# A nanobody against a LuxR-type helix-turn-helix protein

A tyrosine on one of the target's helices lay where all three CDR loops of the starting nanobody met. The target was an HTH luxR-type domain-containing protein from Streptomycetaceae, possibly a single domain of it. All structures and binding outcomes here came from computation, and none was measured.

Target sequence: MSDRGGLAVVPDIPVPNWARELERVPLLSVREGQTFALLGAGWSNRRIALRLQVTERTVKAHVASILAKLQVESRLQAGLVALSYRHLYQSTVPGRVVAG

Starting nanobody: QVQLVESGGGVVQPGRSLRLSCAASGSNAFLPETGWYRQAPGKQRELVASINNFLLEINYADSVKGRFTISRDNSKNTMYLQMNSLKPEDTAVYYCYARKVVFRGGGTAEGYTYWGQGTQVTVSS

Modelled complex:
Amino acid sequence: MSDRGGLAVVPDIPVPNWARELERVPLLSVREGQTFALLGAGWSNRRIALRLQVTERTVKAHVASILAKLQVESRLQAGLVALSYRHLYQSTVPGRVVAG
Amino acid sequence: QVQLVESGGGVVQPGRSLRLSCAASGSNAFLPETGWYRQAPGKQRELVASINNFLLEINYADSVKGRFTISRDNSKNTMYLQMNSLKPEDTAVYYCYARKVVFRGGGTAEGYTYWGQGTQVTVSS
């Protein structure tokens, strides 16, 4: 069989599908949403706390609430959802606002 | 369903101030962008000021910079437009708006804009 002597087939790693988590973003409060955005930028709790003018303890509470509301397992996953949200949000913003 | 209700419009003399309010009710959805548009008679609706709660940005139209200030009271779910040094050119119906992003699956999303019914601001001597 050429499988062992030919080019190895690397198993496909699934591309994460955050569809369900993205649908839950509207459940976030304004402060949780701001924290969520900065998680997607890769910011530390300390940097987030400084930017939002809150304590790191408050940021940790926001992160915990984000994990629960989005139903994700980790801060890393929340950050990946935030990146996906940023991309999708930016794709919905035209160069101008069209009257409804 | 998000409902937006403006208040605070009126008739004022040039140089005076007004504060518009926009109360949001219904769904508590996170709304990444909120702000104000205005439409003068015979003109297209134009952006006045916006708050982006996801990108953490505030933007103003050039014609109002330094005179108007947008702000938000999260505890009251209310947005404000402080309009100082009003000019006759500011006469318009002012609309608050909010943009919602709806994820439709398959890696796509749509932006929807909710509008208030408008409040008239008239600046005349």

Numbering runs sequentially along each chain, with no antibody scheme. Mutations are always in the binder. Each variant was built on and compared with the parent, the best design up to that point, which changed only where stated.

## Phe30 to Met, Gly107 to Asp

Phe30 in CDR1 lay against target Val25, Pro26, Leu28, Val30 and Gly33, with a backbone hydrogen bond to Pro26. Gly107 grazed target Leu88. Predicted binding was weaker. Met30 touched only target Gly33 and Tyr85, and Asp107 made no lasting contact. Losing the ring was the likelier cause, though neither mutation was tried alone.

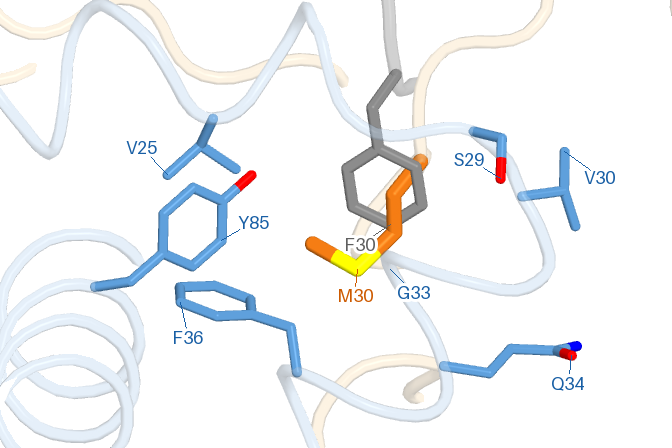
Phe30 to Met near target Val25, Gly33 and Tyr85, with the old side chain gray, the new one orange and target residues blue. Dashes in these pictures mark polar contacts in a single prediction; the text counts only contacts that most of the models share.

## Ala29 to Ser, Phe54 to Tyr, Phe103 to Trp

Ala29 touched target Pro26, Phe54 sat among target Phe36, Ala37, Tyr85 and Arg86, and Phe103 met target Leu22 and Leu88. The variant came out behind in the prediction. Those contacts survived, Tyr54 hydrogen-bonded to the target's Ala82 backbone, and Trp103 reached target Ala19. However, Phe30 lost its packing against target Pro26 and Val30, which may have outweighed the additions.

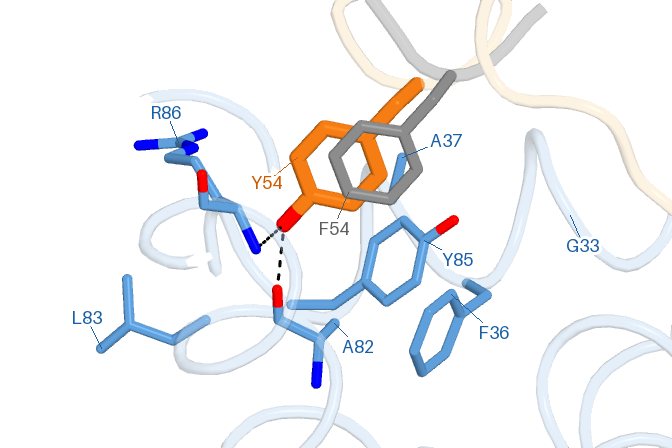
Phe54 to Tyr among target Phe36, Ala82, Tyr85 and Arg86.

## Gly107 to Arg, Gly111 to Glu

These CDR3 glycines only brushed target Leu88 and Thr92, respectively. The calculation favored the pair, and the variant became the parent. Arg107 stayed peripheral, while Glu111 and the binder's Val101 both rested on target Val93. Added packing or a less flexible loop may have helped.

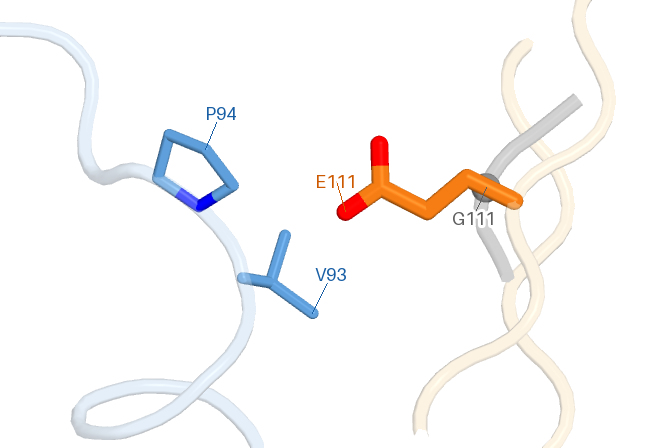
Gly111 to Glu near target Val93 and Pro94, with the old binder laid onto the new pose.

## Pro32 to Val

Pro32 in CDR1 rested on target Tyr89. The mutation brought a large predicted gain and was carried forward. Val32 kept that contact, while binder Leu56 gained a backbone hydrogen bond to target Arg51 and binder Val102 reached target Pro26. Valine probably let the loops settle better by removing proline's backbone constraint while staying small and nonpolar.

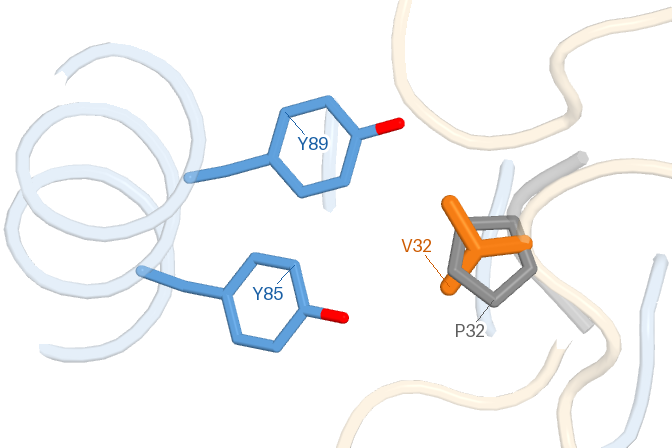
Pro32 to Val beside target Tyr85 and Tyr89.

## Phe30 to Trp

Phe30 occupied the patch from target Val25 to Gly33, its backbone now bonded to both Pro26 and Leu28. Predicted binding was much weaker. Trp30 kept everything and added target Phe36 and Tyr85, but binder Leu56 lost its bond to target Arg51. The larger ring may have pushed the rest of the binder out of place.

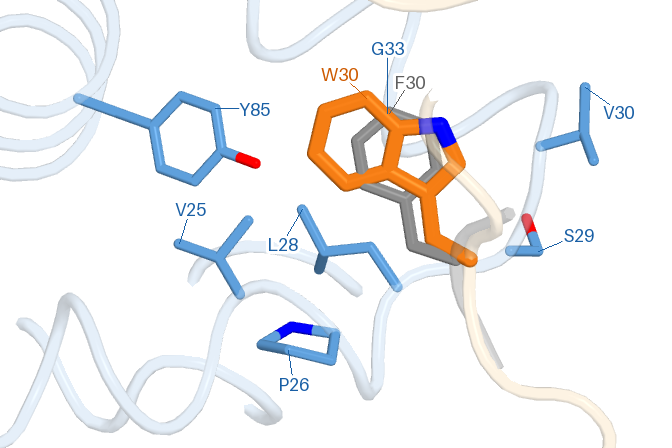
Phe30 to Trp among target Val25, Pro26, Gly33 and Tyr85.

## Val102 to Thr

Val102 in CDR3 lay against target Pro26. The prediction was essentially unchanged, so the parent stayed. Threonine, which has a similar shape, kept the contact. Neighboring Val101 gained a backbone hydrogen bond to target Tyr85 without evident benefit.

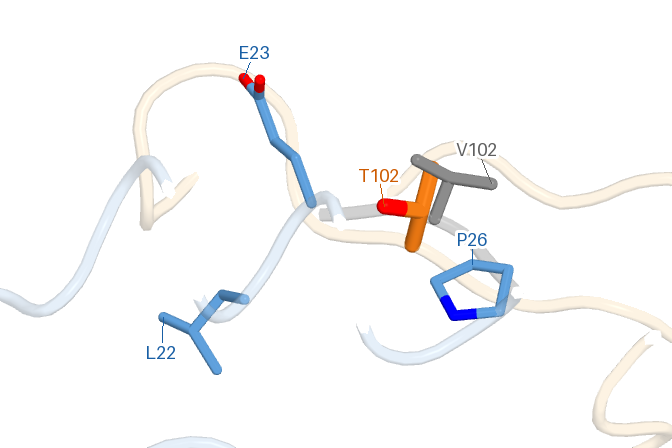
Val102 to Thr near target Leu22 and Pro26.

## Val32 to Pro, Ile58 to Thr, Arg107 to Gly

Val32 touched target Tyr89, Ile58 had no stable contact, and Arg107 skimmed target Leu88. This variant came out far behind in the prediction. The replacements made the same contacts, but binder Asn53 lost target Val30 and Gln34. The result fit the earlier preference for valine over proline, although the other mutations may have contributed.

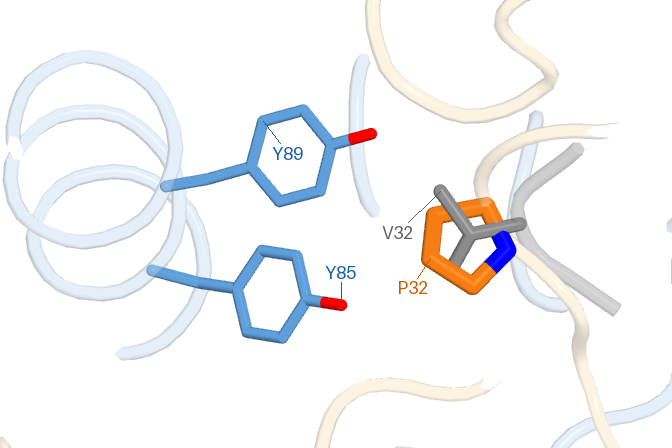
Val32 to Pro beside target Tyr85 and Tyr89.

## Ala29 to Asn, Phe30 to Tyr, Leu56 to Gly

Ala29 lightly touched target Pro26 and Leu28, next to Phe30 in its patch. Leu56 in CDR2 covered target Gln34, Leu38 and Arg51. The calculation strongly disfavored the set, and the binder shifted. Asn29 remained marginal, Tyr30 lost target Pro26 and Val30, and Gly56 held nothing. Disturbing two hydrophobic contact points together probably loosened the fit.

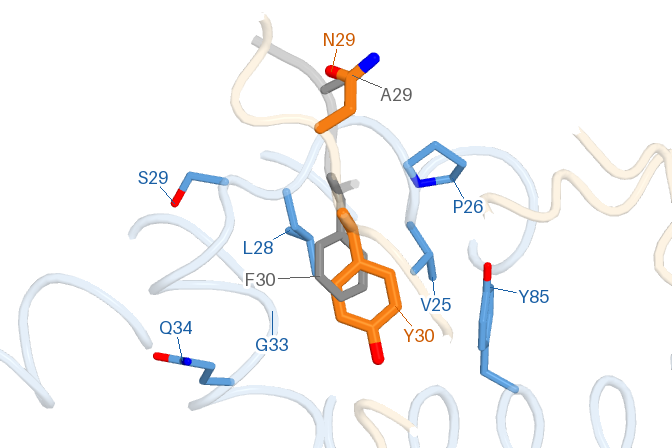
Phe30 to Tyr and Ala29 to Asn near target Val25, Pro26 and Leu28.

## Phe30 to Leu

Phe30 spanned the patch between target Val25 and Val30. The result was a large predicted loss. Leu30 kept both backbone bonds but reached neither valine, and CDR2 lost hydrogen bonds to target Gln34 and Arg51. A hydrophobic side chain was apparently not enough without the ring's size and flat shape.

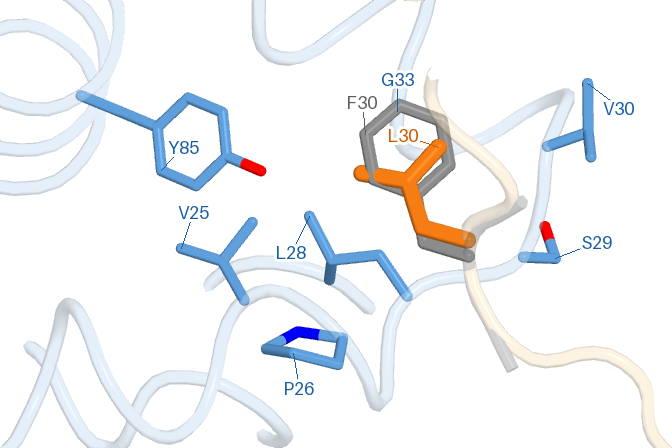
Phe30 to Leu among target Val25, Pro26, Val30 and Gly33.

## Lys100 to Ile, Val102 to Thr, Ala109 to Leu

Lys100 and Val102 both met target Pro26, and Ala109 grazed target Thr92. Predicted binding was stronger, making this the new parent. Ile100 and Thr102 stayed on that proline, Thr102 hydrogen-bonded to the target's Leu22 backbone, and Leu109 covered target Thr92 and Val93. Since Thr102 alone had been neutral, the gain plausibly involved one or both of the new hydrophobic side chains.

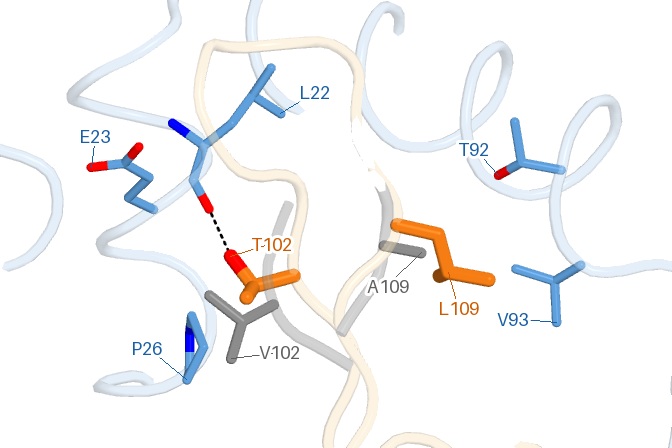
Val102 to Thr and Ala109 to Leu near target Leu22, Pro26, Thr92 and Val93.

## Val32 to Gln

Val32 leaned on target Tyr89. Glutamine was disfavored by the calculation, although it kept that contact and added a hydrogen bond to target Tyr85. The bond may not have repaid the cost of taking a flexible, polar side chain out of water.

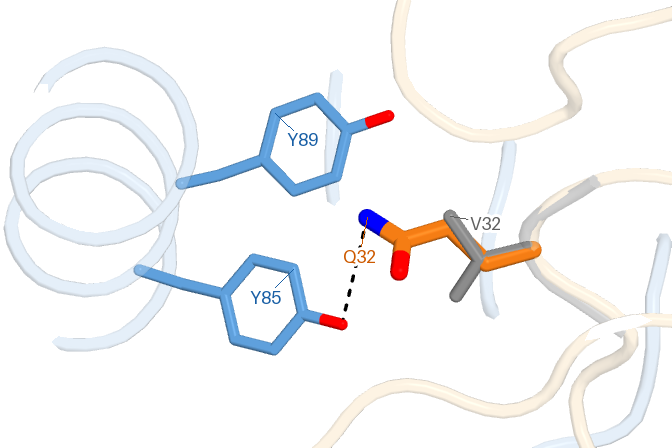
Val32 to Gln beside target Tyr85 and Tyr89.

## Phe30 to Asn, Leu55 to Trp, Arg104 to Val

Phe30 filled its patch, Leu55 touched target Tyr89, and Arg104 just reached target Glu23. The prediction put this variant far behind. Asn30 retained only target Pro26, Trp55 moved onto target Ala37, Tyr85 and Arg86, and Val104 stayed peripheral. A new salt bridge from binder Glu57 to target Arg86 apparently could not offset the lost packing.

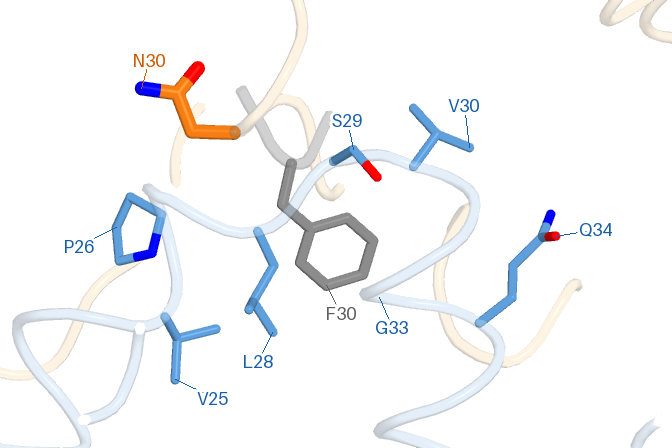
Phe30 to Asn near target Val25, Pro26 and Val30.

## Glu33 to Leu, Ser50 to Met, Arg99 to Val

All three made only glancing contacts: Glu33 with target Tyr89 and Val97, Ser50 with target Val97, and Arg99 with target Val93. Predicted binding stayed about level, and the parent was retained. Leu33 still brushed the tyrosine, while the other two made no lasting contact. These positions probably contributed little.

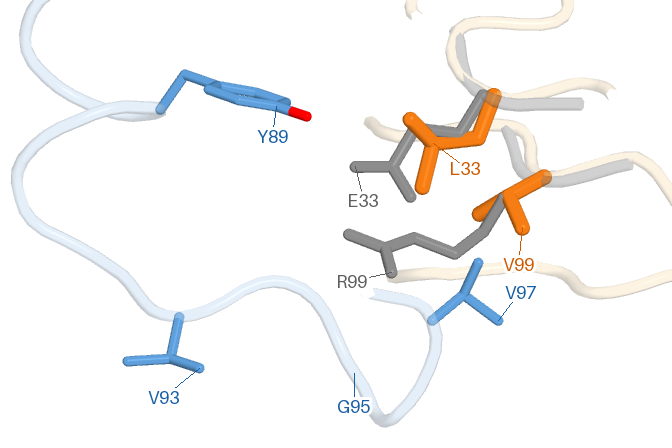
Arg99 to Val and Glu33 to Leu near target Tyr89, Val93 and Val97.

## Asn53 to Leu, Ile100 to Leu

Asn53 in CDR2 touched target Val30 and hydrogen-bonded to Gln34, while Ile100 lay on target Pro26. A large predicted loss followed. Both leucines kept the packing, but Leu53 could not form the hydrogen bond, and CDR1 lost some contact with target Val25 and Val30. The missing amide was the likelier cause.

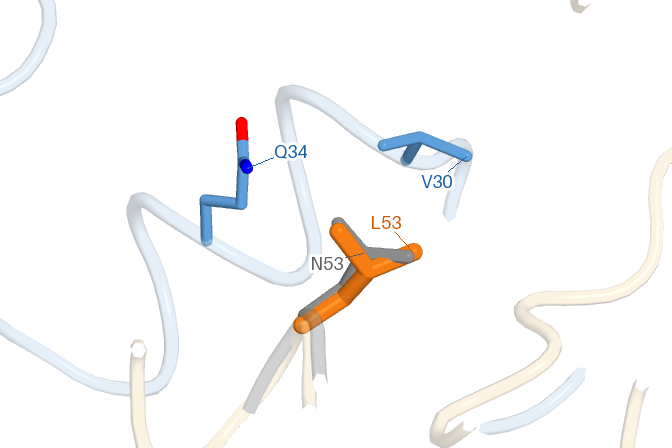
Asn53 to Leu beside target Val30 and Gln34.

## Phe30 to His, Val32 to Phe, Asn53 to Met

The original residues held the target's Val25 to Gly33 patch, Tyr89 and Gln34, respectively. Predicted binding was far weaker. The calculation found no reliable placement for the binder, so the contacts could not explain the result.

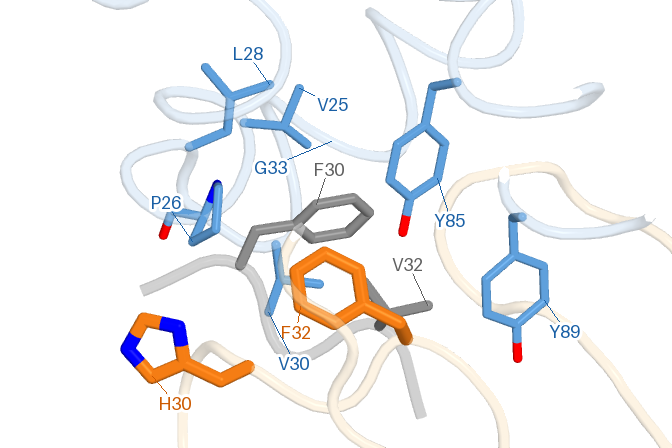
Phe30 to His and Val32 to Phe near target Pro26, Val30 and Tyr89.

## Asn53 to Ser, Phe103 to Leu

Asn53 bonded to target Gln34, and Phe103 now lay against target Tyr85, Leu88 and Tyr89. The pair was heavily disfavored by the calculation. Ser53 made only faint contacts, and Leu103 left both tyrosines, touching target Leu22 and Leu88. Serine's short reach, the missing aromatic ring or both could have been responsible.

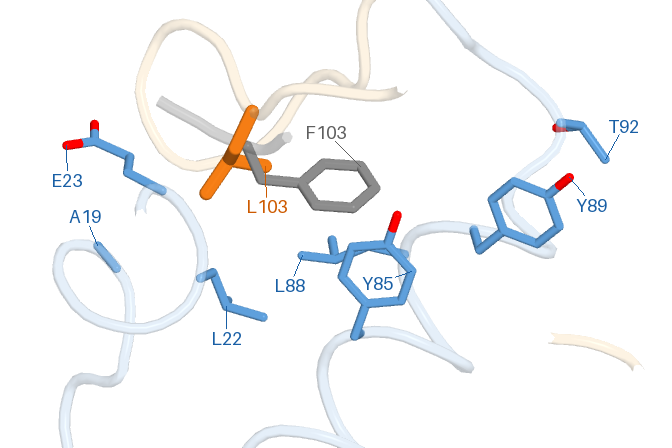
Phe103 to Leu among target Leu22, Tyr85, Leu88 and Tyr89.

## Phe30 to Arg, Arg99 to Asp

Phe30 sat in its nonpolar patch, and Arg99 skimmed target Val93. The variant fell far behind in the prediction and changed pose. Arg30 touched only target Pro26 and Leu27, and binder Phe54 lost target Ala37 and Arg86. Asp99 formed a salt bridge with target Arg96, which seemingly could not compensate for displacing the hydrophobic contacts.

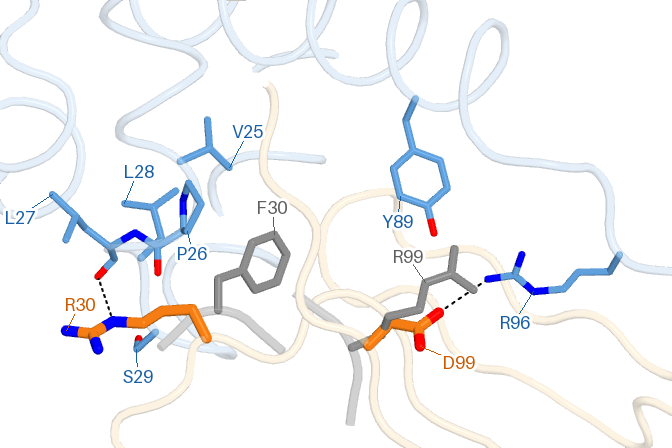
Phe30 to Arg and Arg99 to Asp near target Pro26, Leu27 and Arg96.

## Leu31 to Trp, Asn53 to Ile, Ile100 to Phe

Leu31 and Asn53 both touched target Val30, Asn53 also bonded to target Gln34, and Ile100 covered target Pro26. The predicted loss was large. Trp31 kept its contact, but Ile53 and Phe100 only grazed the target. The Gln34 bond was again missing, though crowding by the two new rings may also have mattered.

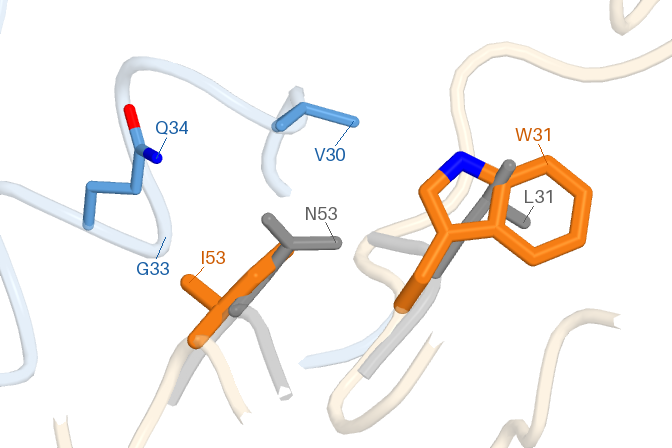
Asn53 to Ile and Leu31 to Trp near target Val30, Gly33 and Gln34.

## The final design

The best design carried Pro32 to Val, Lys100 to Ile, Val102 to Thr, Gly107 to Arg, Ala109 to Leu and Gly111 to Glu. Its interface was modelled with confidence, and its predicted binding was far stronger than the starting nanobody's.

Final sequence: QVQLVESGGGVVQPGRSLRLSCAASGSNAFLVETGWYRQAPGKQRELVASINNFLLEINYADSVKGRFTISRDNSKNTMYLQMNSLKPEDTAVYYCYARIVTFRGGRTLEEYTYWGQGTQVTVSS

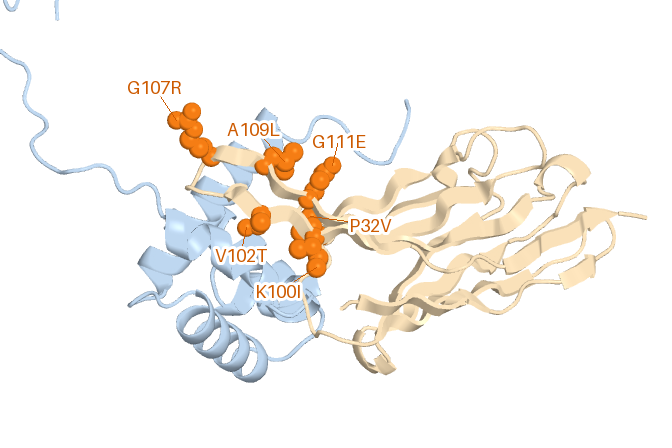
The final complex, with the target pale blue, the binder pale orange and side chains that differ from the start as orange spheres.

## What this target wants from a binder

The predictions favored phenylalanine at binder position 30, against target Val25, Pro26, Leu28, Val30 and Gly33. Both a larger ring and an aliphatic side chain did much worse as single mutations. At position 32, against target Tyr89, they favored small, nonpolar valine over proline or glutamine. They also favored keeping Asn53 for its hydrogen bond to target Gln34, although it was only ever replaced alongside other mutations.

Support for the rest was less direct. Binder Phe54 packed among target Phe36, Ala37, Tyr85 and Arg86, Leu56 covered target Leu38 and Arg51, and Phe103 and Asn52 engaged target Tyr89. Aliphatic side chains at binder positions 100 and 109 appeared to suit target Pro26 and Val93, while positions 33, 50 and 99 seemed tolerant.

The predictions argued against trading well-fitted nonpolar packing for extra bulk, hydrogen bonds or salt bridges, since several variants gained such contacts and still came out behind.